# Antibody substitutions against a CENP-V/GFA domain protein

The target is a CENP-V/GFA domain-containing protein from Gammaproteobacteria.

Target sequence: MRYIGSCHCQKIKFACEFELKQPTICNCSYCTKRHTILHIVDEIKIYEGKKDLTSYTFNKMKGVHHFCKHCGIFIYSIPPEPIYPYAISLCTLDKCDWEHLPLFHFEGRSL

Starting antibody Fv, numbered sequentially along each chain: VH: EVQLVESGGGLVQPGGSLRLSCAASGFFIKYFIIHWVRQAPGKGLEWVAAISQSRGRTYYADSVKGRFTISADTSKNTAYLQMNSLRAEDTAVYYCSRKKGPDGLHVWGQGTLVTVSS VL: DIQMTQSPSSLSASVGDRVTITCRASQDIDDYLAWYQQKPGKAPKLLIYSGDDLASGVPSRFSGSRSGTDFTLTISSLQPEDFATYYCQQNDDLPWTFGQGTKVEIK

Structure prediction before any mutation:
Amino acid sequence: MRYIGSCHCQKIKFACEFELKQPTICNCSYCTKRHTILHIVDEIKIYEGKKDLTSYTFNKMKGVHHFCKHCGIFIYSIPPEPIYPYAISLCTLDKCDWEHLPLFHFEGRSL
Amino acid sequence: EVQLVESGGGLVQPGGSLRLSCAASGFFIKYFIIHWVRQAPGKGLEWVAAISQSRGRTYYADSVKGRFTISADTSKNTAYLQMNSLRAEDTAVYYCSRKKGPDGLHVWGQGTLVTVSS
Amino acid sequence: DIQMTQSPSSLSASVGDRVTITCRASQDIDDYLAWYQQKPGKAPKLLIYSGDDLASGVPSRFSGSRSGTDFTLTISSLQPEDFATYYCQQNDDLPWTFGQGTKVEIK
């Protein structure tokens, strides 16, 4: 299914297409502070506000996390090789009914 | 390390069939879009096909639509390109490739040569 | 389909020269453009993505720029290992399309 998403200030707008199967919460030191629901997708298209994205990384480049530089809303991460291409915030998607699915708890602190 | 290895190329007559394989190591193909790109001898690059397992979709260039079928087997971590009704203009080196992160094909295999000739 | 018109088709230059290669998209593709280097008998290698972002491990003498639908790859000081064919590629919409290539020959 194709989803449209945005940050709070609406400067960043994006699209992705995936089958909603496994909403994920991560317990790594960064995720416990940002608190979002993640999903793996194989592509994300930023069609507005690509220049308004900024990034954060820590722990020897274990992942690159992208968020809006104006309102701070997390959009997506690029996880470290070799695992996944993208992890997006389901909380930024319009009409995404992830709340009816069980949450998968990922042990991110083990990475 | 992240690696793609193509195989299955060879000599085939016009109208024949051939199946190419793209074996992946160091990552799981079910999470990535896998692309096939070809290059005729002495010519430029042409995008051919792609598969997204997470979207459940396949994509084809018009030049191969209806003749080629891209697929994947997650248990073997391998993508395939089934090529039917081959023509001389399908003669090319076939590469499989994938992205990670930004726009652009970052990981490429070594290529496999397909020659369609009488 | 989005056509990518690349020029020149070939050029000759000396070590140390500044080389520019241009690519024009037939419609607005934002910055969804990549540049590749390909040496004989080898797979393409990603140089630039998103129009002007340098791929990991690529020397800083390579750079990309954009003006509207016109994109430029620049090699600021040509080195002997830069003998290759260069391709632009749009990845805004499927089917993805490549320019026809520019062969760079060292004098």

All structures and binding outcomes here are computer predictions, and none comes from an experiment.

## CDR-H1 and the light-chain loops

Heavy-chain F32 rests on target Y84 and P85, light-chain D31 forms a salt bridge with target K50, and light-chain Y32 lies against target K45 while hydrogen-bonding to the I46 backbone. What happens with heavy-chain F32Y plus light-chain D31N and Y32W?

The variant underperforms the starting design in silico, so that design remains the template for further substitutions. No reliable pose emerges, leaving the cause open.

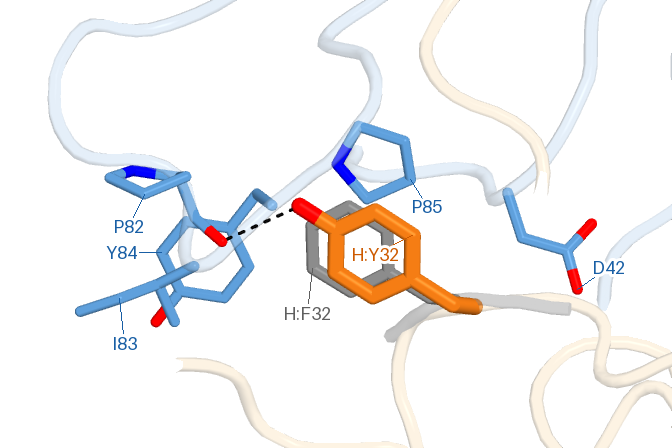
Heavy-chain F32Y near target Y84 and P85, with the old side chain gray, the new one orange and the target blue. Dashes in these pictures mark polar contacts in a single prediction; a bond that most other predictions lack is treated as absent in the text.

Heavy-chain Y31 also leans on target Y84, next to F32. How does the heavy-chain pair Y31W and F32M fare?

It is inferior by the score. Again the model cannot place the antibody confidently, so neither substitution can be singled out.

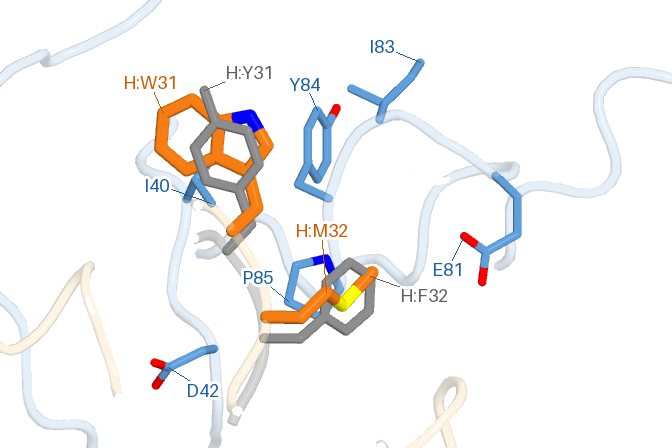
Heavy-chain Y31W and F32M beside target I83, Y84 and P85.

Light-chain D30 has no lasting target contact, while light-chain D92 holds target K45 through a salt bridge and a backbone hydrogen bond. What do D30Y and D92L do?

Together they are predicted to improve binding, and both enter the template. Y30 and L92 meet target Y47, the backbone bond survives, and light-chain N91 adds another to K45. Covering the exposed tyrosine probably outweighs the lost salt bridge.

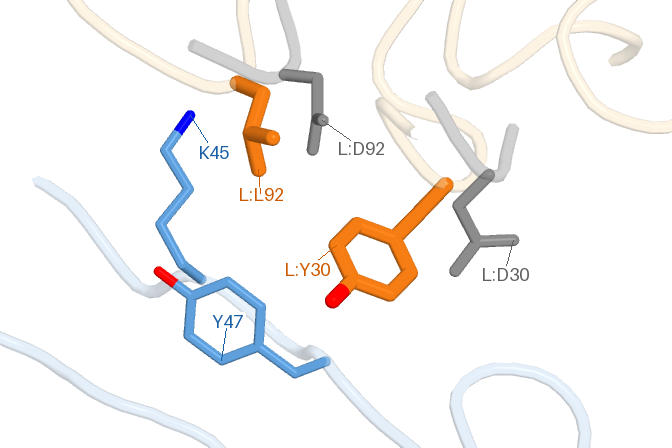
Light-chain D30Y and D92L with target K45 and Y47.

Heavy-chain Y31 now touches target I40 and Y84, and heavy-chain G101 grazes target I78 and Y86. Light-chain D31 pairs with target K50, and L92 sits on target Y47. What follows from heavy-chain Y31F and G101N with light-chain D31N and L92F?

This step underperforms the template in silico. F31 meets target Y84 and P85, F92 keeps the leucine's contacts, and N101 only skims the surface. Neutral N31 gives up the K50 salt bridge, a possible cost, although light-chain D53 forms one instead.

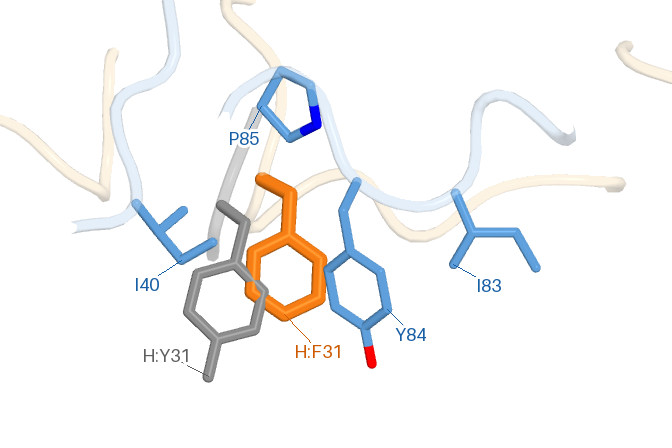
Heavy-chain Y31F near target I40, Y84 and P85.

Heavy-chain F28 brushes target I83, heavy-chain Y31 contacts target I40 and Y84, and light-chain L92 covers target Y47. What about F28I, Y31D and L92Y?

They are predicted to impair binding severely, and no dependable pose results. Aspartate may suit the nonpolar patch around Y84 poorly, but its effect is not isolated.

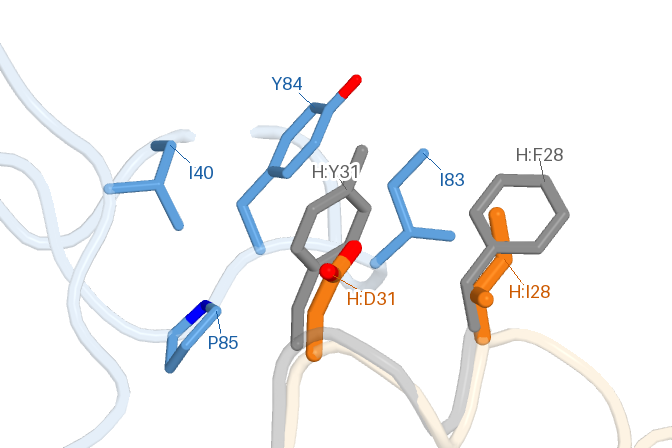
Heavy-chain F28I and Y31D near target I40, I83 and Y84.

Light-chain Y30 lies on target Y47, and light-chain S50 hydrogen-bonds to target K50. How do Y30R and S50T fare alongside heavy-chain Y31L, at the Y84 contact?

The combination is far inferior by the score, and its pose is uncertain. One suspect is R30, which replaces an aromatic contact with positive charge near target K45 and K50.

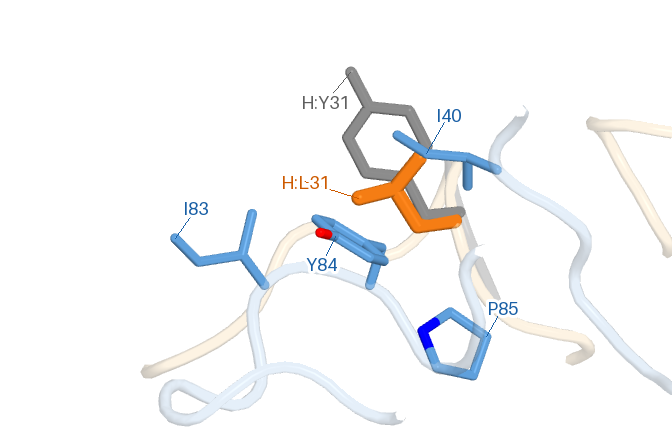
Heavy-chain Y31L, overlaid on the earlier design's pose, near target I40 and Y84.

## The heavy-chain loops and their light-chain neighbours

Heavy-chain R57, in CDR-H2, lies against target E17 and forms a salt bridge with it. What does R57K alone do?

Predicted binding is essentially unchanged, and the template keeps arginine. Lysine preserves the salt bridge, so the two positive side chains appear interchangeable here.

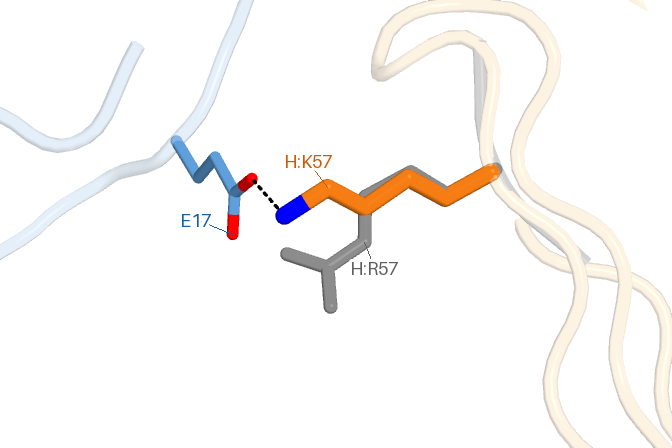
Heavy-chain R57K beside target E17.

Heavy-chain S54 touches target D42 and makes a backbone-to-backbone hydrogen bond with target E19. What results from S54N with heavy-chain Y31I and light-chain Y30F, which face target Y84 and Y47 respectively?

The set is predicted to impair binding. I31 still reaches Y84, but N54 loses the E19 bond and F30 only grazes Y47. Either loosened contact could contribute.

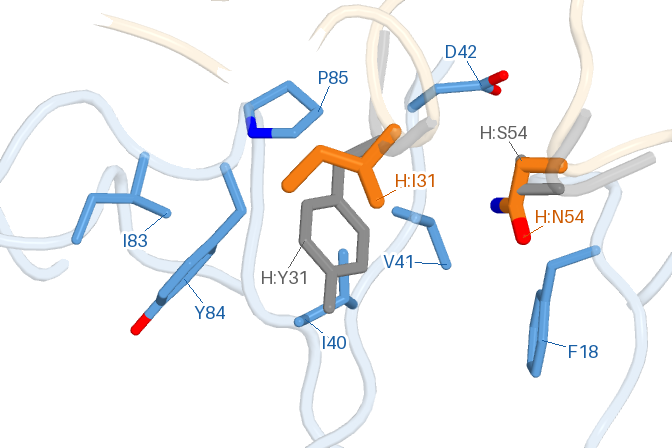
Heavy-chain Y31I and S54N with target F18, D42 and Y84.

Heavy-chain I33 rests against target D42 and E43, and light-chain Y32 against target K45 and I46. What if I33E and Y32N join heavy-chain Y31L and light-chain Y30F, at the Y84 and Y47 contacts?

In silico, the variant underperforms. E33 puts negative charge beside two acidic residues, a likely source of repulsion, and heavy-chain K99 loses its salt bridge to E43. N32 retains the I46 backbone bond without the ring's packing, L31 shifts to target P85, and F30 stays on Y47.

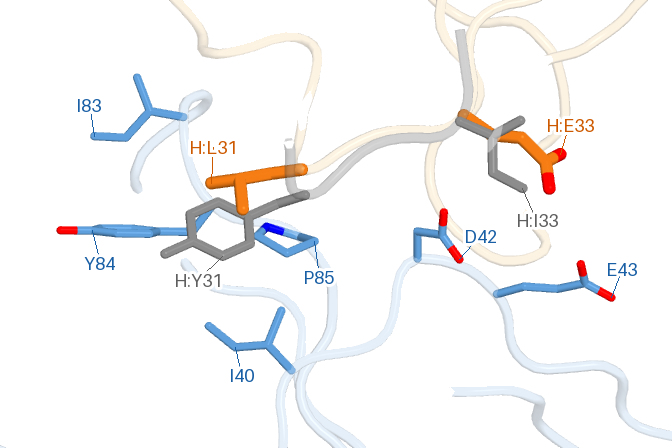
Heavy-chain Y31L and I33E near target D42, E43 and Y84.

Heavy-chain G26 skims target P82, heavy-chain Y31 meets target I40 and Y84, and light-chain S50 bonds to target K50. How do G26D, Y31T and S50T compare with the template?

They are level by the score and are not retained. D26 remains peripheral, while T31 touches Y84 and hydrogen-bonds to the target I83 backbone, suggesting that this position needs no ring. T50 stays on K50, whose salt bridging shifts from light-chain D31 to D52 and D53.

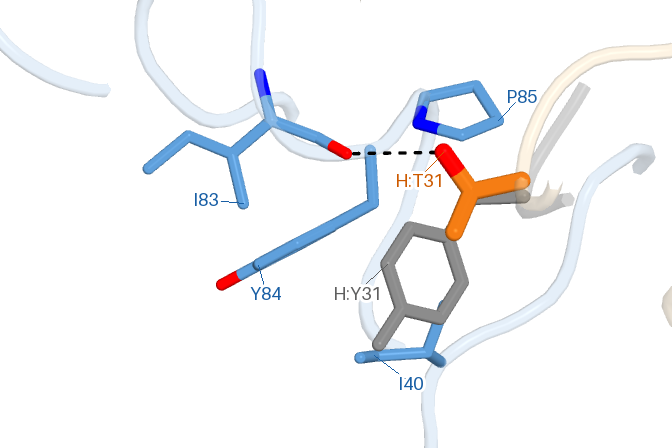
Heavy-chain Y31T beside target I83 and Y84.

Heavy-chain L105, in CDR-H3, makes no persistent contact with the target. What is the effect of L105E?

It outperforms the template in silico and is carried forward. E105 does not engage the target either, but heavy-chain R55 gains a salt bridge and a hydrogen bond with target E17, and light-chain D53 pairs with target K50. The benefit seems indirect, perhaps through loop shape or overall charge; the contacts do not settle it.

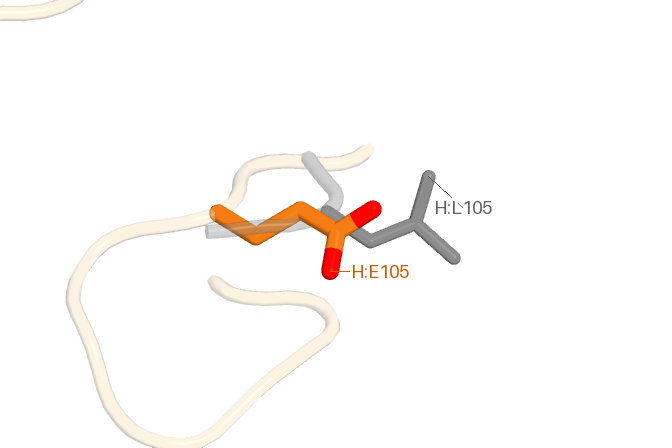
Heavy-chain L105E, with the old binder overlaid on the new pose and no target residue close enough to draw.

Heavy-chain G26 is near target P82, S54 bonds to target E19 and D42, and R57 pairs with target E17. Light-chain Y32 holds target K45 and I46. What comes of heavy-chain G26D, S54Y and R57Q with light-chain Y32S?

This step underperforms by a wide margin in silico. D26 changes little, Y54 trades serine's hydrogen bonds for one to the target I40 backbone, Q57 loses the salt bridge, and S32 falls out of contact. The losses probably add up.

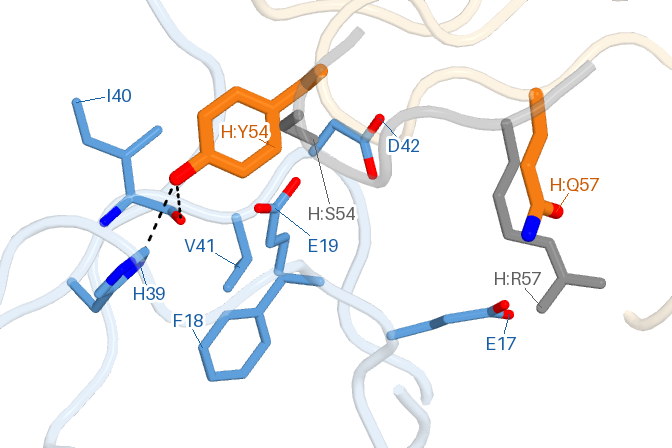
Heavy-chain S54Y and R57Q among target E17, E19, I40 and D42.

Heavy-chain K100 has no stable partner on the target in the current template. What does K100L do by itself?

It makes no clear difference to the score and is not adopted. L100 meets target P85 and bonds to Y86 through its backbone, but heavy-chain P102 leaves target I78, so gain and loss may cancel.

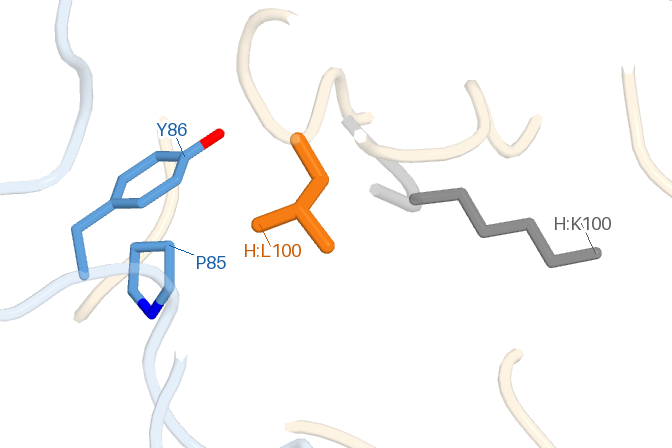
Heavy-chain K100L near target P85 and Y86, with the old binder overlaid on the new pose.

On the heavy chain, I33 touches target D42 and E43, R55 forms salt bridges with both and with target E17, K100 is unpartnered, and D103 grazes target K50 and Y86. How do I33R, R55L, K100L and D103I perform together?

The variant is superior by the score and becomes the template. R33 takes over the bridges to D42 and E43, L55 lies on target E17 and F18, I103 presses against K50, and L100 makes only faint contact. Given the earlier I33E result, positive charge at 33 plausibly helps, though no variant isolates it.

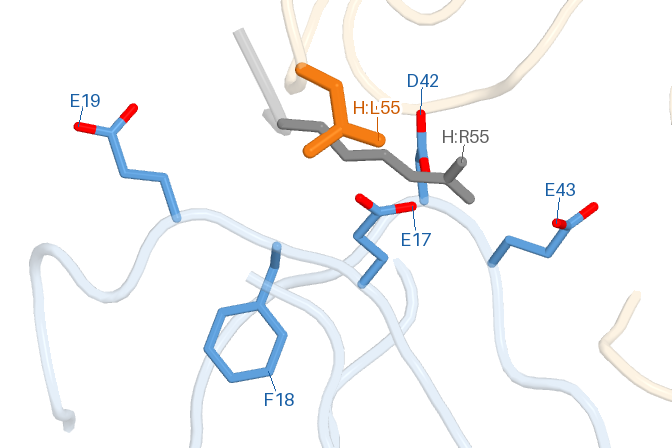
Heavy-chain R55L near target E17, F18, D42 and E43.

## CDR-H3 and the target strand around I46

Heavy-chain G101 hydrogen-bonds through its backbone to target Y86, and light-chain Y32 covers target K45 and I46. What happens with G101R and Y32D?

The pair is predicted to impair binding. R101 loses the Y86 bond, while D32 gains a salt bridge to K45 but abandons I46. That bridge may be a poor exchange for the ring, and arginine may disturb a loop shape that glycine permits.

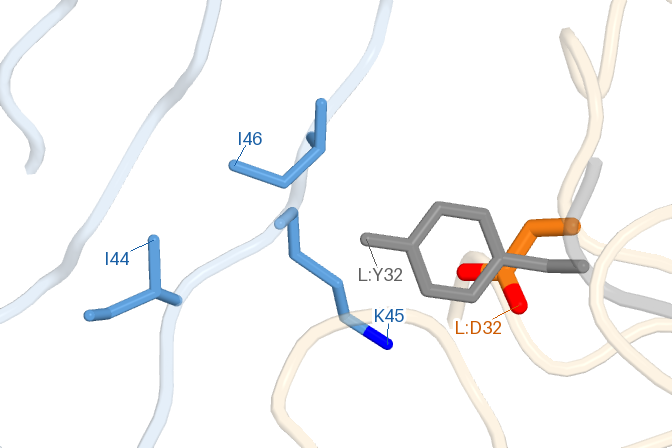
Light-chain Y32D beside target K45 and I46.

Heavy-chain P102 nestles among target I44, Y76, I78 and Y86. Light-chain Y32 hydrogen-bonds to the target I46 backbone, and light-chain W96 has no regular target contact. What do P102Q, Y32F and W96Y bring?

They outperform the template in silico, and all are kept. Q102 now supplies the I46 backbone bond, F32 spreads across target K45, I46 and Y47, and Y96 hydrogen-bonds to target E43. Heavy-chain I103 moves onto target Y76 and Y86. The substitutions may cooperate, with glutamine assuming the role of the lost hydroxyl.

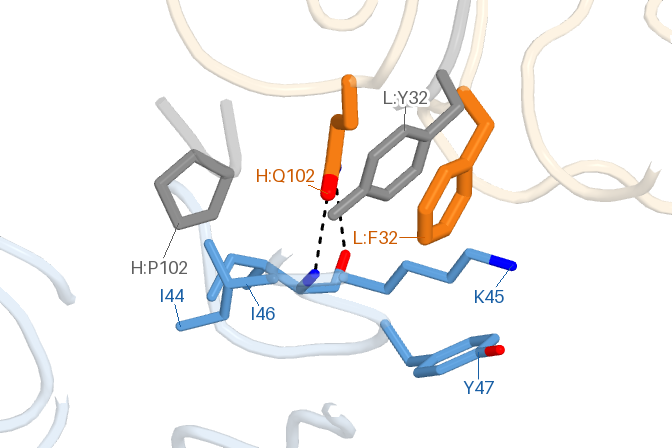
Heavy-chain P102Q and light-chain Y32F along target K45, I46 and Y47, with the old binder overlaid on the new pose.

Heavy-chain Y31 touches target Y84 and R57 pairs with target E17, while light-chain S50 contacts target K50 and Y96 bonds to target E43. What is the result of Y31L, R57I, S50H and Y96L?

Predicted binding stays about the same, and the template stands. L31 keeps Y84, H50 meets target I46 and K50, and I57 and L96 disengage. Heavy-chain Q102 switches to the target D42 backbone. Either the lost polar contacts matter little or the new ones compensate.

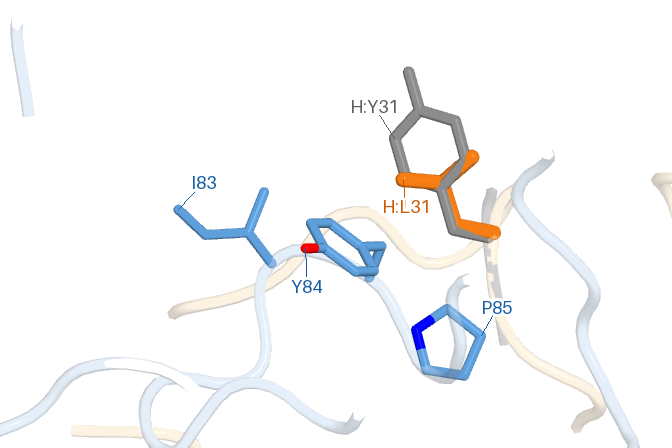
Heavy-chain Y31L near target I83, Y84 and P85.

## What this target wants from a binder

The best design combines heavy-chain I33R, R55L, K100L, P102Q, D103I and L105E with light-chain D30Y, Y32F, D92L and W96Y. It is far superior to the start by the score, with a confidently modelled interface.

Its sequence: VH: EVQLVESGGGLVQPGGSLRLSCAASGFFIKYFRIHWVRQAPGKGLEWVAAISQSLGRTYYADSVKGRFTISADTSKNTAYLQMNSLRAEDTAVYYCSRKLGQIGEHVWGQGTLVTVSS VL: DIQMTQSPSSLSASVGDRVTITCRASQDIYDFLAWYQQKPGKAPKLLIYSGDDLASGVPSRFSGSRSGTDFTLTISSLQPEDFATYYCQQNLDLPYTFGQGTKVEIK

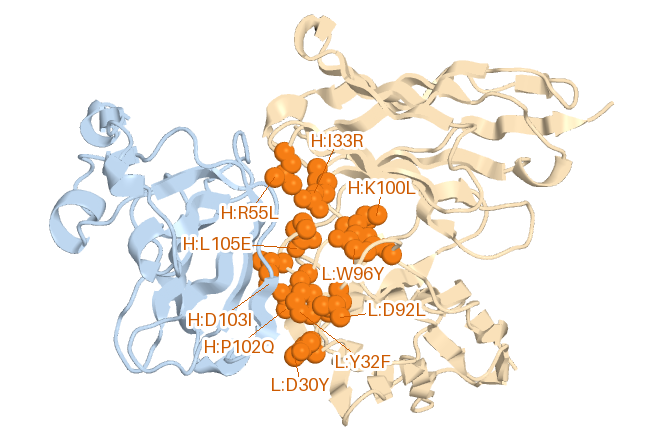
The final complex, with the target pale blue, the binder pale orange and side chains that differ from the start as orange spheres.

Along target K45 to Y47, the predictions favor nonpolar cover from light-chain Y30, F32 and L92, with heavy-chain Q102 bonding to the I46 backbone. Target D42 and E43 suit a positive heavy-chain R33, supported by hydrogen bonds from heavy-chain S52 and S54, while target K50 draws light-chain aspartates.

Hydrophobic residues complete the modelled interface: heavy-chain F32 on the target loop from P82 to P85, I103 on target Y76 and Y86, and L55 on target F18. Heavy-chain E105 is favored without direct contact, and heavy-chain positions 31 and 57 appear tolerant.

The predictions discourage acid at heavy-chain 33, larger residues at heavy-chain 54 or 101, small polar residues at light-chain 32, and aromatics at light-chain 92. These warnings come from combined substitutions, so each remains an inference.